Reading a minibinder's interface with LiaR

The binder covers a patch of LiaR formed by one long face of a helix, the start of a second helix, and the neighbouring loops and strand ends. LiaR is a two-component response regulator from Bacillaceae, and this patch mixes hydrophobic and polar side chains. The 64-residue minibinder has three helices and meets it mainly with the third.

Target sequence: MTKIRIAVIDDHELVRKGIISFLETEPDIEIVGEGSSGRDAINLAAKHKPDVILMDLLMENGTVIEATKEIMETGSACRIVILTSYFDEKEVFPALEAGAFSYLLKTSPAFDVASAIRKAAKGEAVIEPRVTDVMVKRLRNRSETP

Starting binder: QSASELIDELRPEMERAIVKHGIRRRDGDDVIRALREAAPELSLEEIRHAFDMHLQALINRAAQ

Modelled complex:
């Protein structure tokens, strides 16, 4: 059975090691790379062609949105799953507009993170409910403004 | 002290928490406190997330 090939990007070693340590116990997931920056994400996408990149939004230099755009612009089949401790409307929409496939908070249980990776590999997005609420509000405001 | 060195130092305590019937706030609070002191740049939410991930990995390996 073919494993889901993923890369993990987070600029904090403790957090990154925790995610990897857990996901290594999942029999259908293979970690093909790890990194600490948006540039690392771009390089890993090109080098390893993972099915999914699990990426933190709040990395120093703020390069995550640019990295997401660049990866998506190459026509990559890779799906980007954001996993972040930070919920801010001003960061959520640029990430999704750049092409992030799924968006979760680090308050999510470990198995929900693995589930989101599996769903992303199958083309099924997972969006934190609070993000969904904000998206609906934004769409209503746009339709009220001709 | 690097976060990797801290994890290796705290791993035995995390394993003991599994033996005591998994992570509970009572059993994990000392490890969380040590992690906050070692990585003050991380929010409590990020530290709890990392702790939960490491603990779930240990639980999974013990069940195999």
């Amino acid at each position: 059975m073919t494993k889901i090939r993923i890369a993990v990007i987070d600029d904090h070693e403790l957090v990154r090691k925790g995610i990897i340590s857990f996901l290594e116990t999942e029999p259908d997931i293979e970690i093909v790379g790890e990194g600490s920056s948006g540039r690392d994400a771009i390089n890993l996408a090109a080098k390893h062609k993972p099915d999914v990149i699990l990426m933190d939004l709040l990395m120093e230099n703020g390069t995550v949105i640019e990295a997401t755009k660049e990866i998506m612009e190459t026509g990559s089949a890779c799906r980007i799953v954001i996993l972040t401790s930070y919920f801010d409307e001003k960061e959520v929409f640029p990430a999704l507009e750049a092409g992030a496939f799924s968006y979760l908070l680090k308050t999510s249980p470990a198995f929900d993170v693995a589930s989101a990776i599996r769903k992303a590999a199958k083309g099924e997005a997972v969006i934190e409910p609070r993000v969904t609420d904000v998206m609906v509000k934004r769409l209503r405001n746009r339709s009220e403004t001709p | 002290q690097s976060a990797s060195e801290l994890i290796d130092e705290l791993r035995p305590e995390m394993e003991r928490a599994i033996v005591k019937h998994g992570i509970r706030r009572r059993d994990g609070d000392d490890v969380i406190r040590a992690l906050r002191e070692a990585a003050p740049e991380l929010s409590l939410e990020e530290i709890r997330h990392a702790f939960d991930m490491h603990l779930q990995a240990l639980i999974n390996r013990a069940a195999q």

All structures here are generated by a model, and all binding effects are predicted from them, not measured. Each variant is compared with the parent sequence, the best design up to that point.

1. Q: What do A57E and N60Y, late in the third helix, do together? A: Predicted binding is much weaker, with no reliable pose. In the parent, Ala57 rests against the target's Ser21 and Phe22, while Asn60 hydrogen-bonds to the target's Thr25 and Glu26. Both replacements are bulkier, so either may crowd the interface.

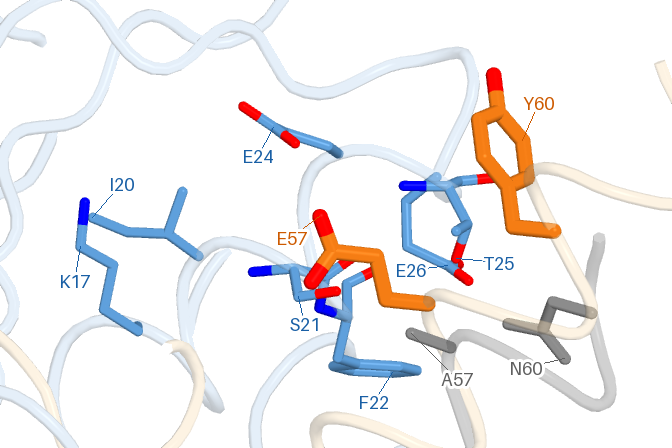
N60Y and A57E overlaid on the parent's pose near target Ser21, Phe22, Thr25 and Glu26, with old side chains gray, new ones orange and target residues blue. The close-ups each come from a single predicted structure, whose polar contacts are dashed; the description keeps to bonds found in a majority of the models.

2. Q: How does N60P fare alone? A: It ranks far lower, and the model cannot place it confidently. Proline cannot make Asn60's side-chain hydrogen bonds and also disrupts helices, so lost contacts and a distorted backbone are both plausible causes.

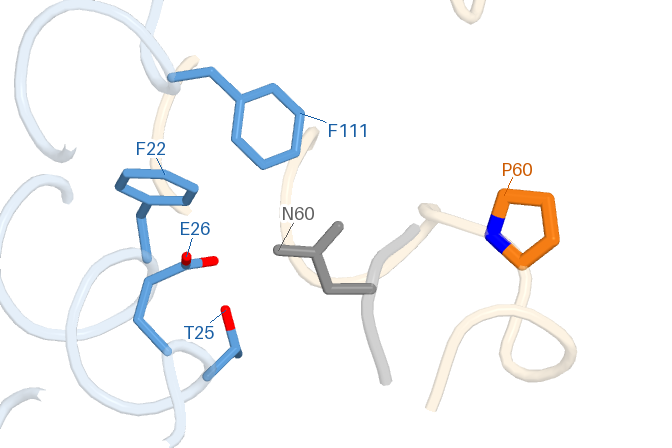
N60P overlaid on the parent's pose near target Thr25 and Glu26.

3. Q: What about N60D, with S4I in the first helix? A: The modelled interface deteriorates sharply, leaving no dependable pose. Aspartate resembles asparagine in shape, but trades a hydrogen-bond donor for negative charge beside the target's Glu26. That is the likelier problem, since Ser4 only grazes the target, though the substitutions are not separated.

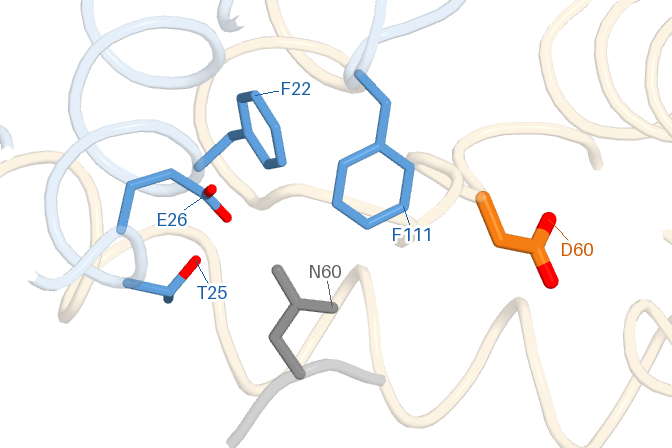
N60D overlaid on the parent's pose near target Thr25 and Glu26.

4. Q: How do H49E and Q56W, both in the third helix, affect the design? A: It is expected to be a much weaker binder, of uncertain placement. His49 lies against the target's Lys106 and hydrogen-bonds to its backbone; Gln56 touches the target's Phe22 and Ala110. Glutamate may fit poorly, or tryptophan may be too large.

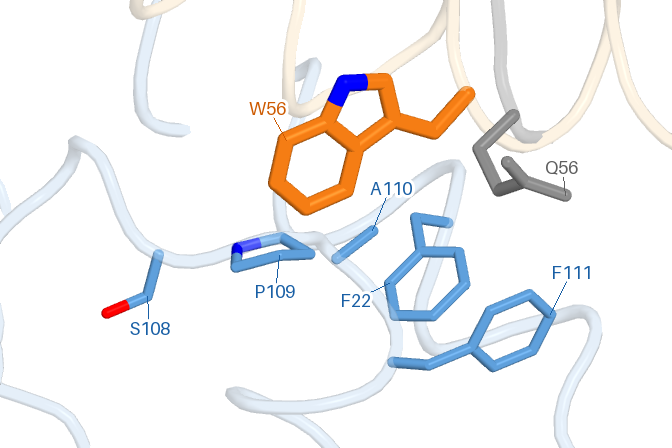
Q56W overlaid on the parent's pose near target Phe22, Ala110 and Phe111.

5. Q: What happens when two third-helix alanines grow, through A50I and A57Q? A: The predicted effect is strongly negative, and no credible pose emerges. Ala50 sits against the target's Leu14 and Val15, and Ala57 against the same target helix. Small side chains probably let the two helices approach closely.

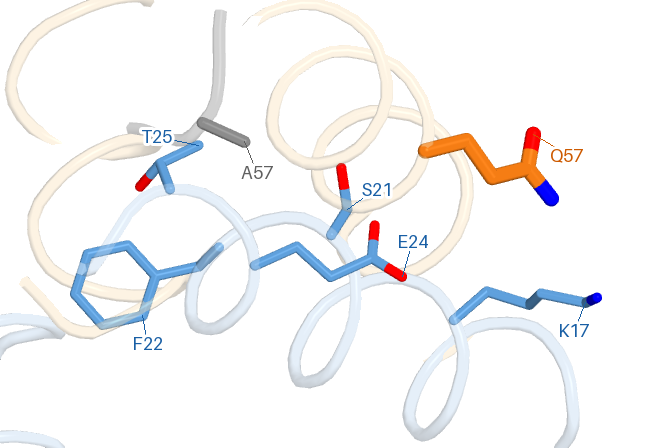
A57Q overlaid on the parent's pose near target Ser21 and Phe22.

6. Q: Where do the adjacent substitutions Q56R and A57P leave the design? A: Far lower in rank, without a settled pose. Both original residues contact the target's Phe22. Proline could kink the helix there, while arginine brings charge to a largely nonpolar spot.

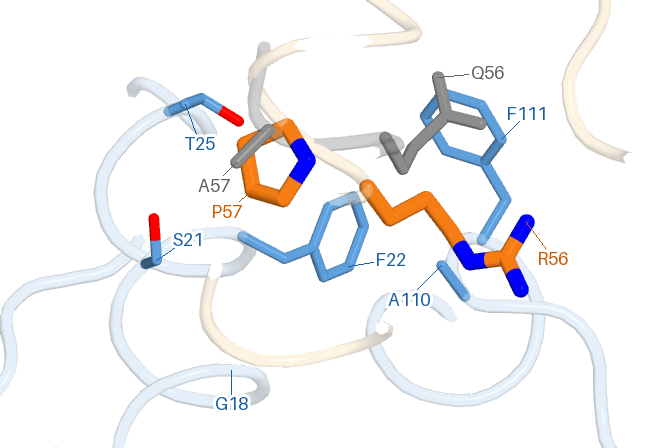
Q56R and A57P overlaid on the parent's pose near target Ser21, Phe22 and Ala110.

7. Q: What follows from E45R, early in the third helix, with A57T? A: Predicted binding is far weaker, and the pose is unresolved. Glu45 touches the target's Ser85 and Thr107, and arginine would bring positive charge near the target's Lys106. Threonine adds a branch where alanine fits closely. Either could be responsible.

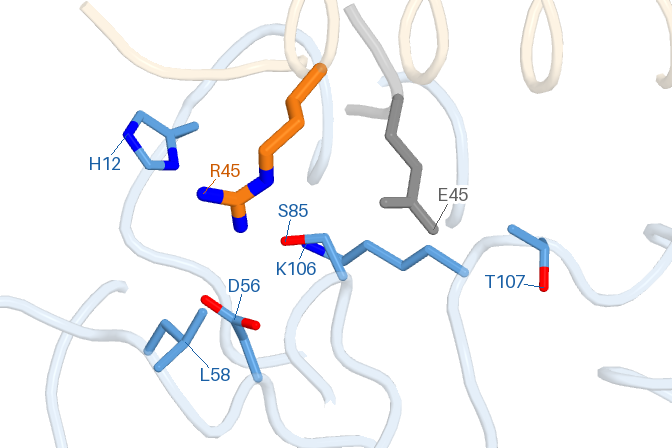
E45R overlaid on the parent's pose near target Ser85, Lys106 and Thr107.

8. Q: How does the third helix respond to M53Q and R61T? A: The modelled interface deteriorates greatly, with no trustworthy pose. Met53 nestles among the target's Gly18, Ile19, Phe22, Ala110 and Val113, a hydrophobic setting likely to disfavor glutamine. Threonine, meanwhile, cannot reproduce Arg61's salt bridge to the target's Glu24.

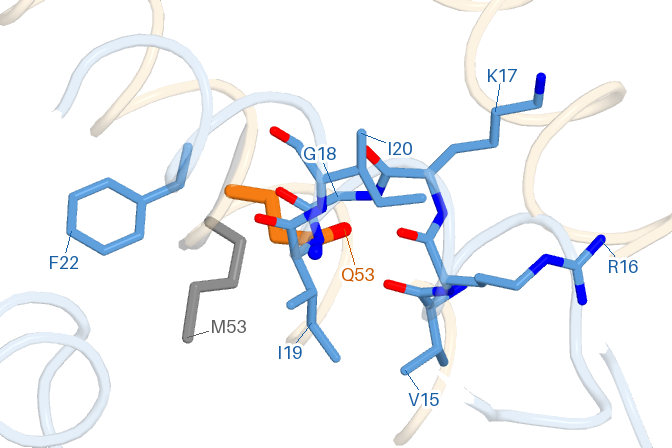
M53Q overlaid on the parent's pose near target Gly18, Ile19 and Phe22.

9. Q: What comes of A34G in the second helix and H49F in the third? A: This variant is expected to be a much stronger binder, and becomes the parent sequence. Phe49 gives up histidine's hydrogen bond but still touches the target's Lys106, and now also reaches Val15, Ile19, Leu83 and Val113. Filling that hydrophobic pocket probably outweighs this loss and that of a hydrogen bond from Arg61 to the target's Ser21. Position 34 makes no lasting contact, although a contribution from glycine cannot be excluded.

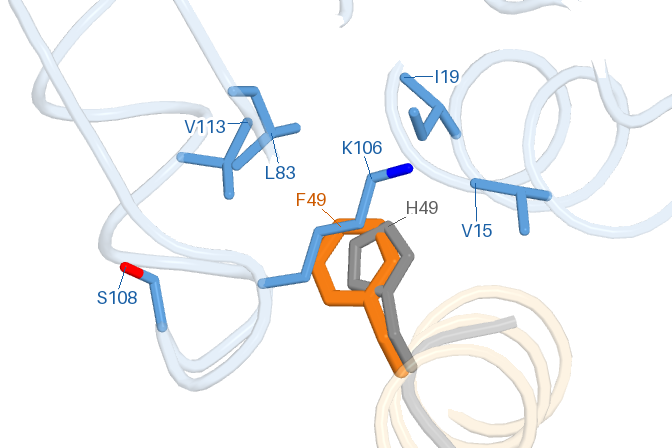
H49F beside target Val15, Ile19, Leu83, Lys106 and Val113.

10. Q: What do E46V and F49M, a helical turn apart, do? A: The predicted effect is heavily negative, and the model finds no convincing pose. Valine removes Glu46's salt bridge to the target's Lys106. Methionine is hydrophobic, but may fill the pocket less well than a rigid ring.

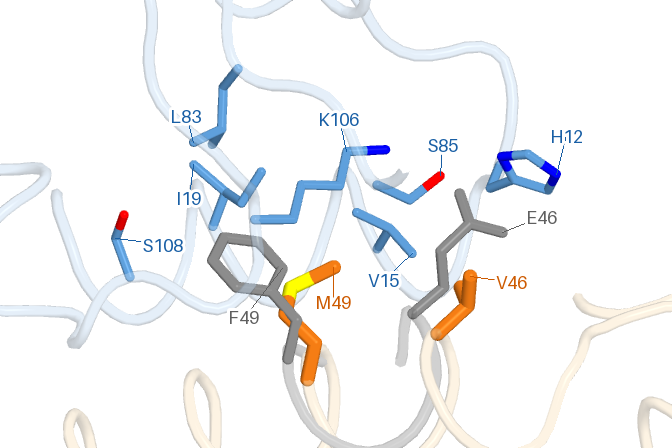
F49M and E46V near target His12, Val15, Leu83 and Lys106.

11. Q: What about L42A, in the loop before the third helix? A: The modelled interface improves greatly, and the substitution is kept. Leu42 presses on the target's His12 and Leu14, whereas alanine merely brushes Leu14. Glu46 now lies against that histidine and hydrogen-bonds to it, and Ala38 meets Leu14, which the binder's Ala3 and Ile7 leave. Removing bulk appears to let the binder settle differently.

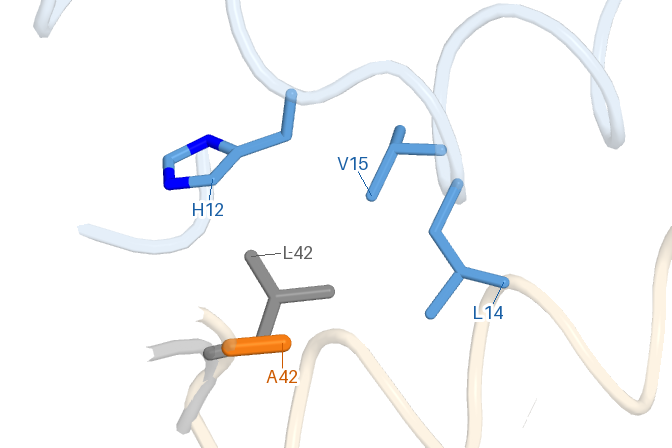
L42A beside target His12, Leu14 and Val15.

12. Q: How do G34S and L35N, in the second helix, fare? A: The variant ranks about level, so the parent sequence stays. Serine, like glycine, only skims the target's Leu14, and asparagine keeps Leu35's contact with it. This edge seems to tolerate polar side chains.

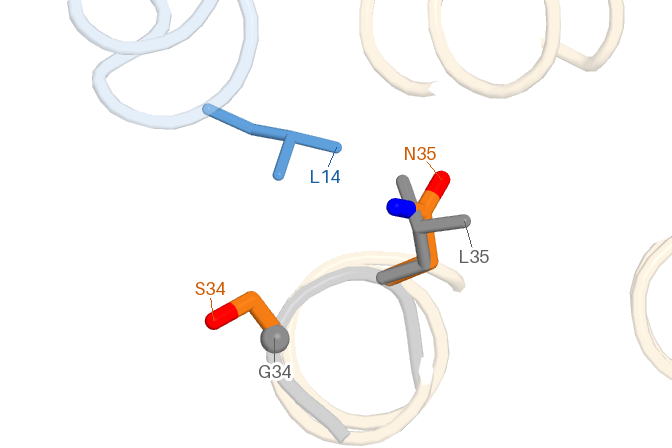
L35N and G34S beside target Leu14.

13. Q: What is the effect of E45V and H54F in the third helix? A: Predicted binding is stronger, and both are carried forward. Phe54 loses histidine's hydrogen bond to the backbone of the target's Gly18, but covers Lys17, Gly18 and now Ser21 on that helix. Val45 retains the target's Ser85 and Lys106 while losing Thr107. More nonpolar contact may explain the gain, but neither substitution is tested alone.

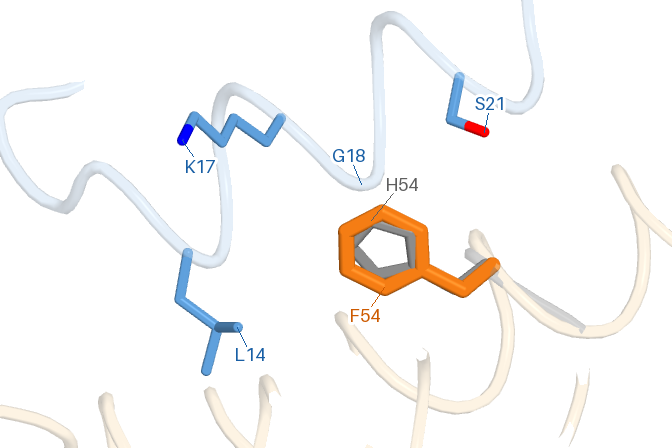
H54F beside target Lys17, Gly18 and Ser21.

14. Q: What happens when A42L returns leucine to the loop? A: The variant ranks far lower. Leucine regains its contacts with the target's His12 and Leu14, but Glu46 no longer rests on His12 and Ala38 leaves Leu14. A side chain can apparently gain contacts at its neighbours' expense.

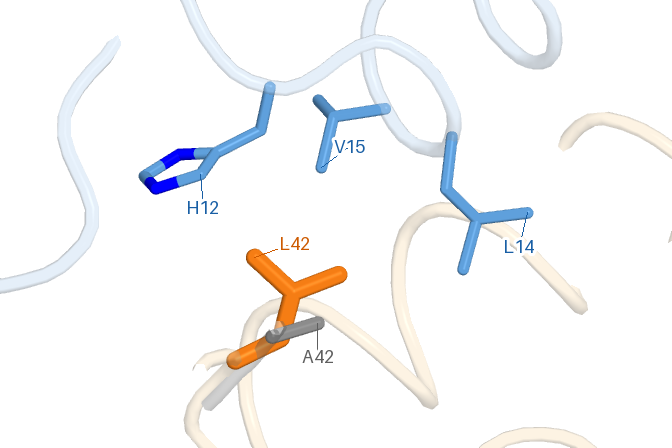
A42L beside target His12, Leu14 and Val15.

15. Q: And A42L with H21Y in the binder's first helix? A: This is expected to be a far weaker binder. Neither histidine nor tyrosine at position 21 touches the target consistently. Glu46 and Ala38 lose the same contacts as before, pointing to leucine, despite a new hydrogen bond from Asp52 to the backbone of the target's Ala110.

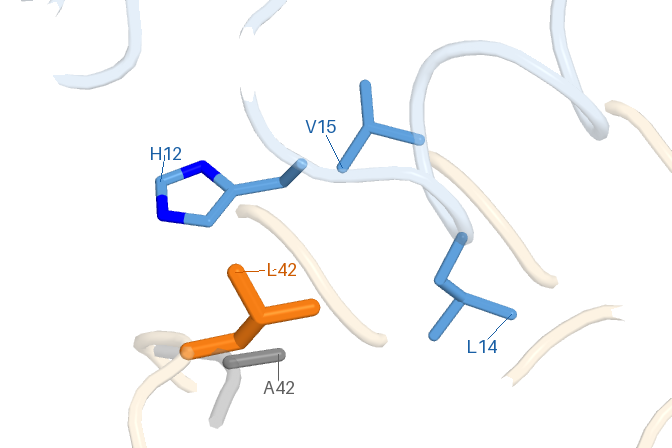
A42L next to target His12, Leu14 and Val15.

16. Q: What do A39K and E41D do at the end of the second helix? A: The modelled interface deteriorates severely. Position 39 has no regular target contact in either form, and either acid at position 41 only grazes the target's His12. Ala38 loses the target's Leu14, but the contacts offer no clear explanation for so large a drop.

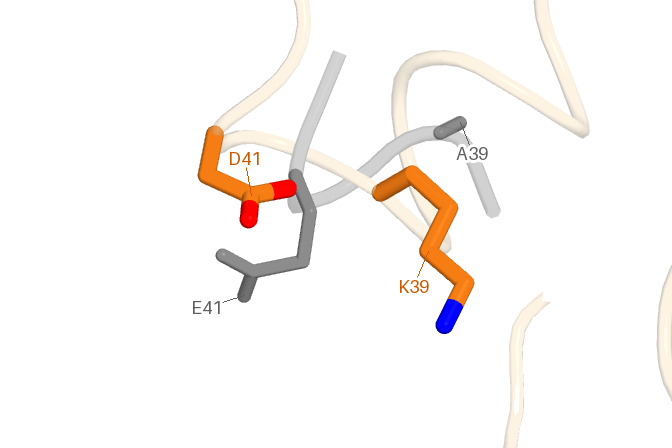
E41D and A39K, with no target residue close enough to be drawn.

17. Q: How does E41D fare when paired with H21Y? A: The predicted effect is roughly neutral, and the parent sequence is retained. The binder's position 21 stays off the target, and Asp41 still just brushes the target's His12. This suggests that A39K drives the previous loss, perhaps by disturbing the binder's own packing.

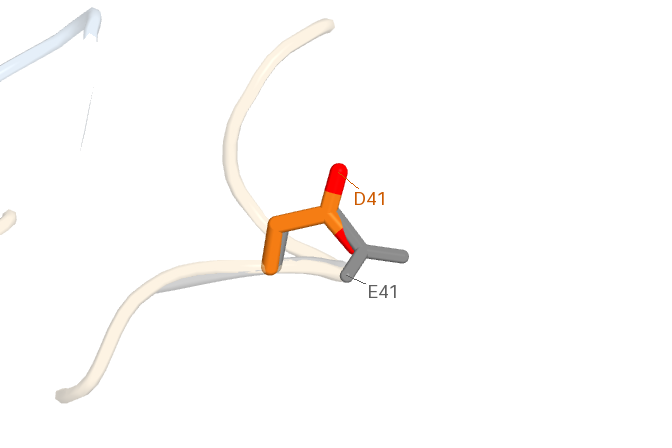
E41D, with no target residue near enough to be drawn.

18. Q: What results from E41D together with A42L? A: Predicted binding is much weaker. Asp41 drifts off the target, Leu42 again occupies the target's His12 and Leu14, and Glu46 loses its hydrogen bond to the target's Ser85. Glu46 also stops resting on His12, as in every return to leucine, making that a plausible common cause.

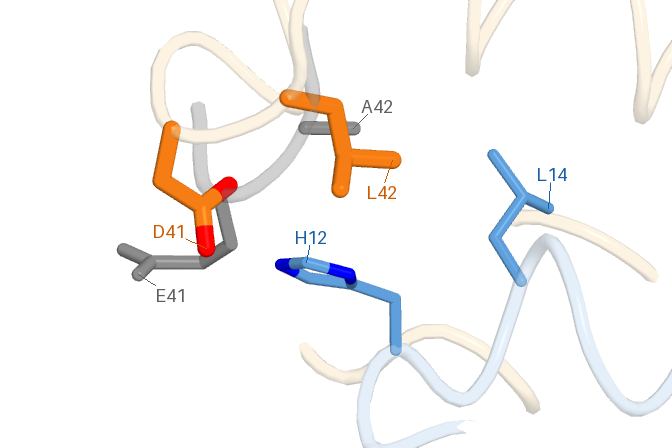
A42L and E41D near target His12 and Leu14.

The best design is variant 13, carrying A34G, L42A, E45V, H49F and H54F. It ranks far higher than the starting binder, and its interface is predicted with confidence.

Final binder: QSASELIDELRPEMERAIVKHGIRRRDGDDVIRGLREAAPEASLVEIRFAFDMFLQALINRAAQ

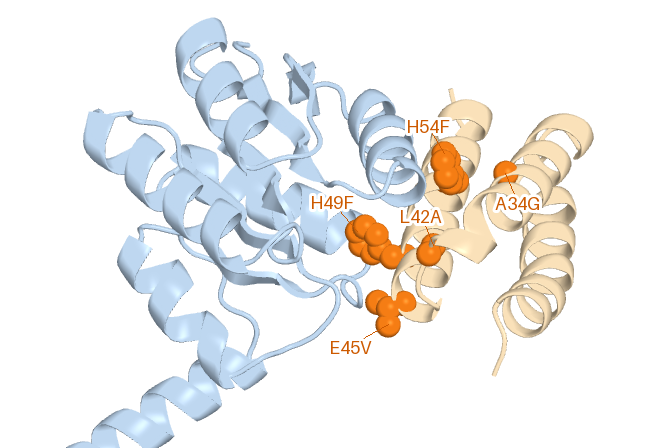
The final complex, with the target pale blue, the binder pale orange and side chains that differ from the start as orange spheres.

What does this target want? The predictions favor a helix with a hydrophobic centre. The binder's Phe49 fills the pocket lined by the target's Val15, Ile19, Leu83 and Val113, and Met53 lies against the target's Gly18, Ile19, Phe22 and Ala110. Phe54 and Val45 are favored as a pair, while alanines at binder positions 50 and 57 appear to allow a close approach.

Polar side chains hold both ends. The binder's Glu46 engages the target's His12, Ser85 and Lys106. At the far end, Asn60 hydrogen-bonds to the target's Thr25 and Glu26, Arg61 pairs with the target's Glu24, and Gln56 rests on the target's Phe22 and Ala110. In the binder's loop, the predictions favor a small residue at position 42.

The clearest things to avoid are leucine at binder position 42 and proline at 60. On less direct evidence from paired substitutions, the predictions also disfavor replacing Ala50 or Ala57 with larger residues, making position 49 or 53 polar, removing the acid at 46, adding one at 60, and placing lysine at 39.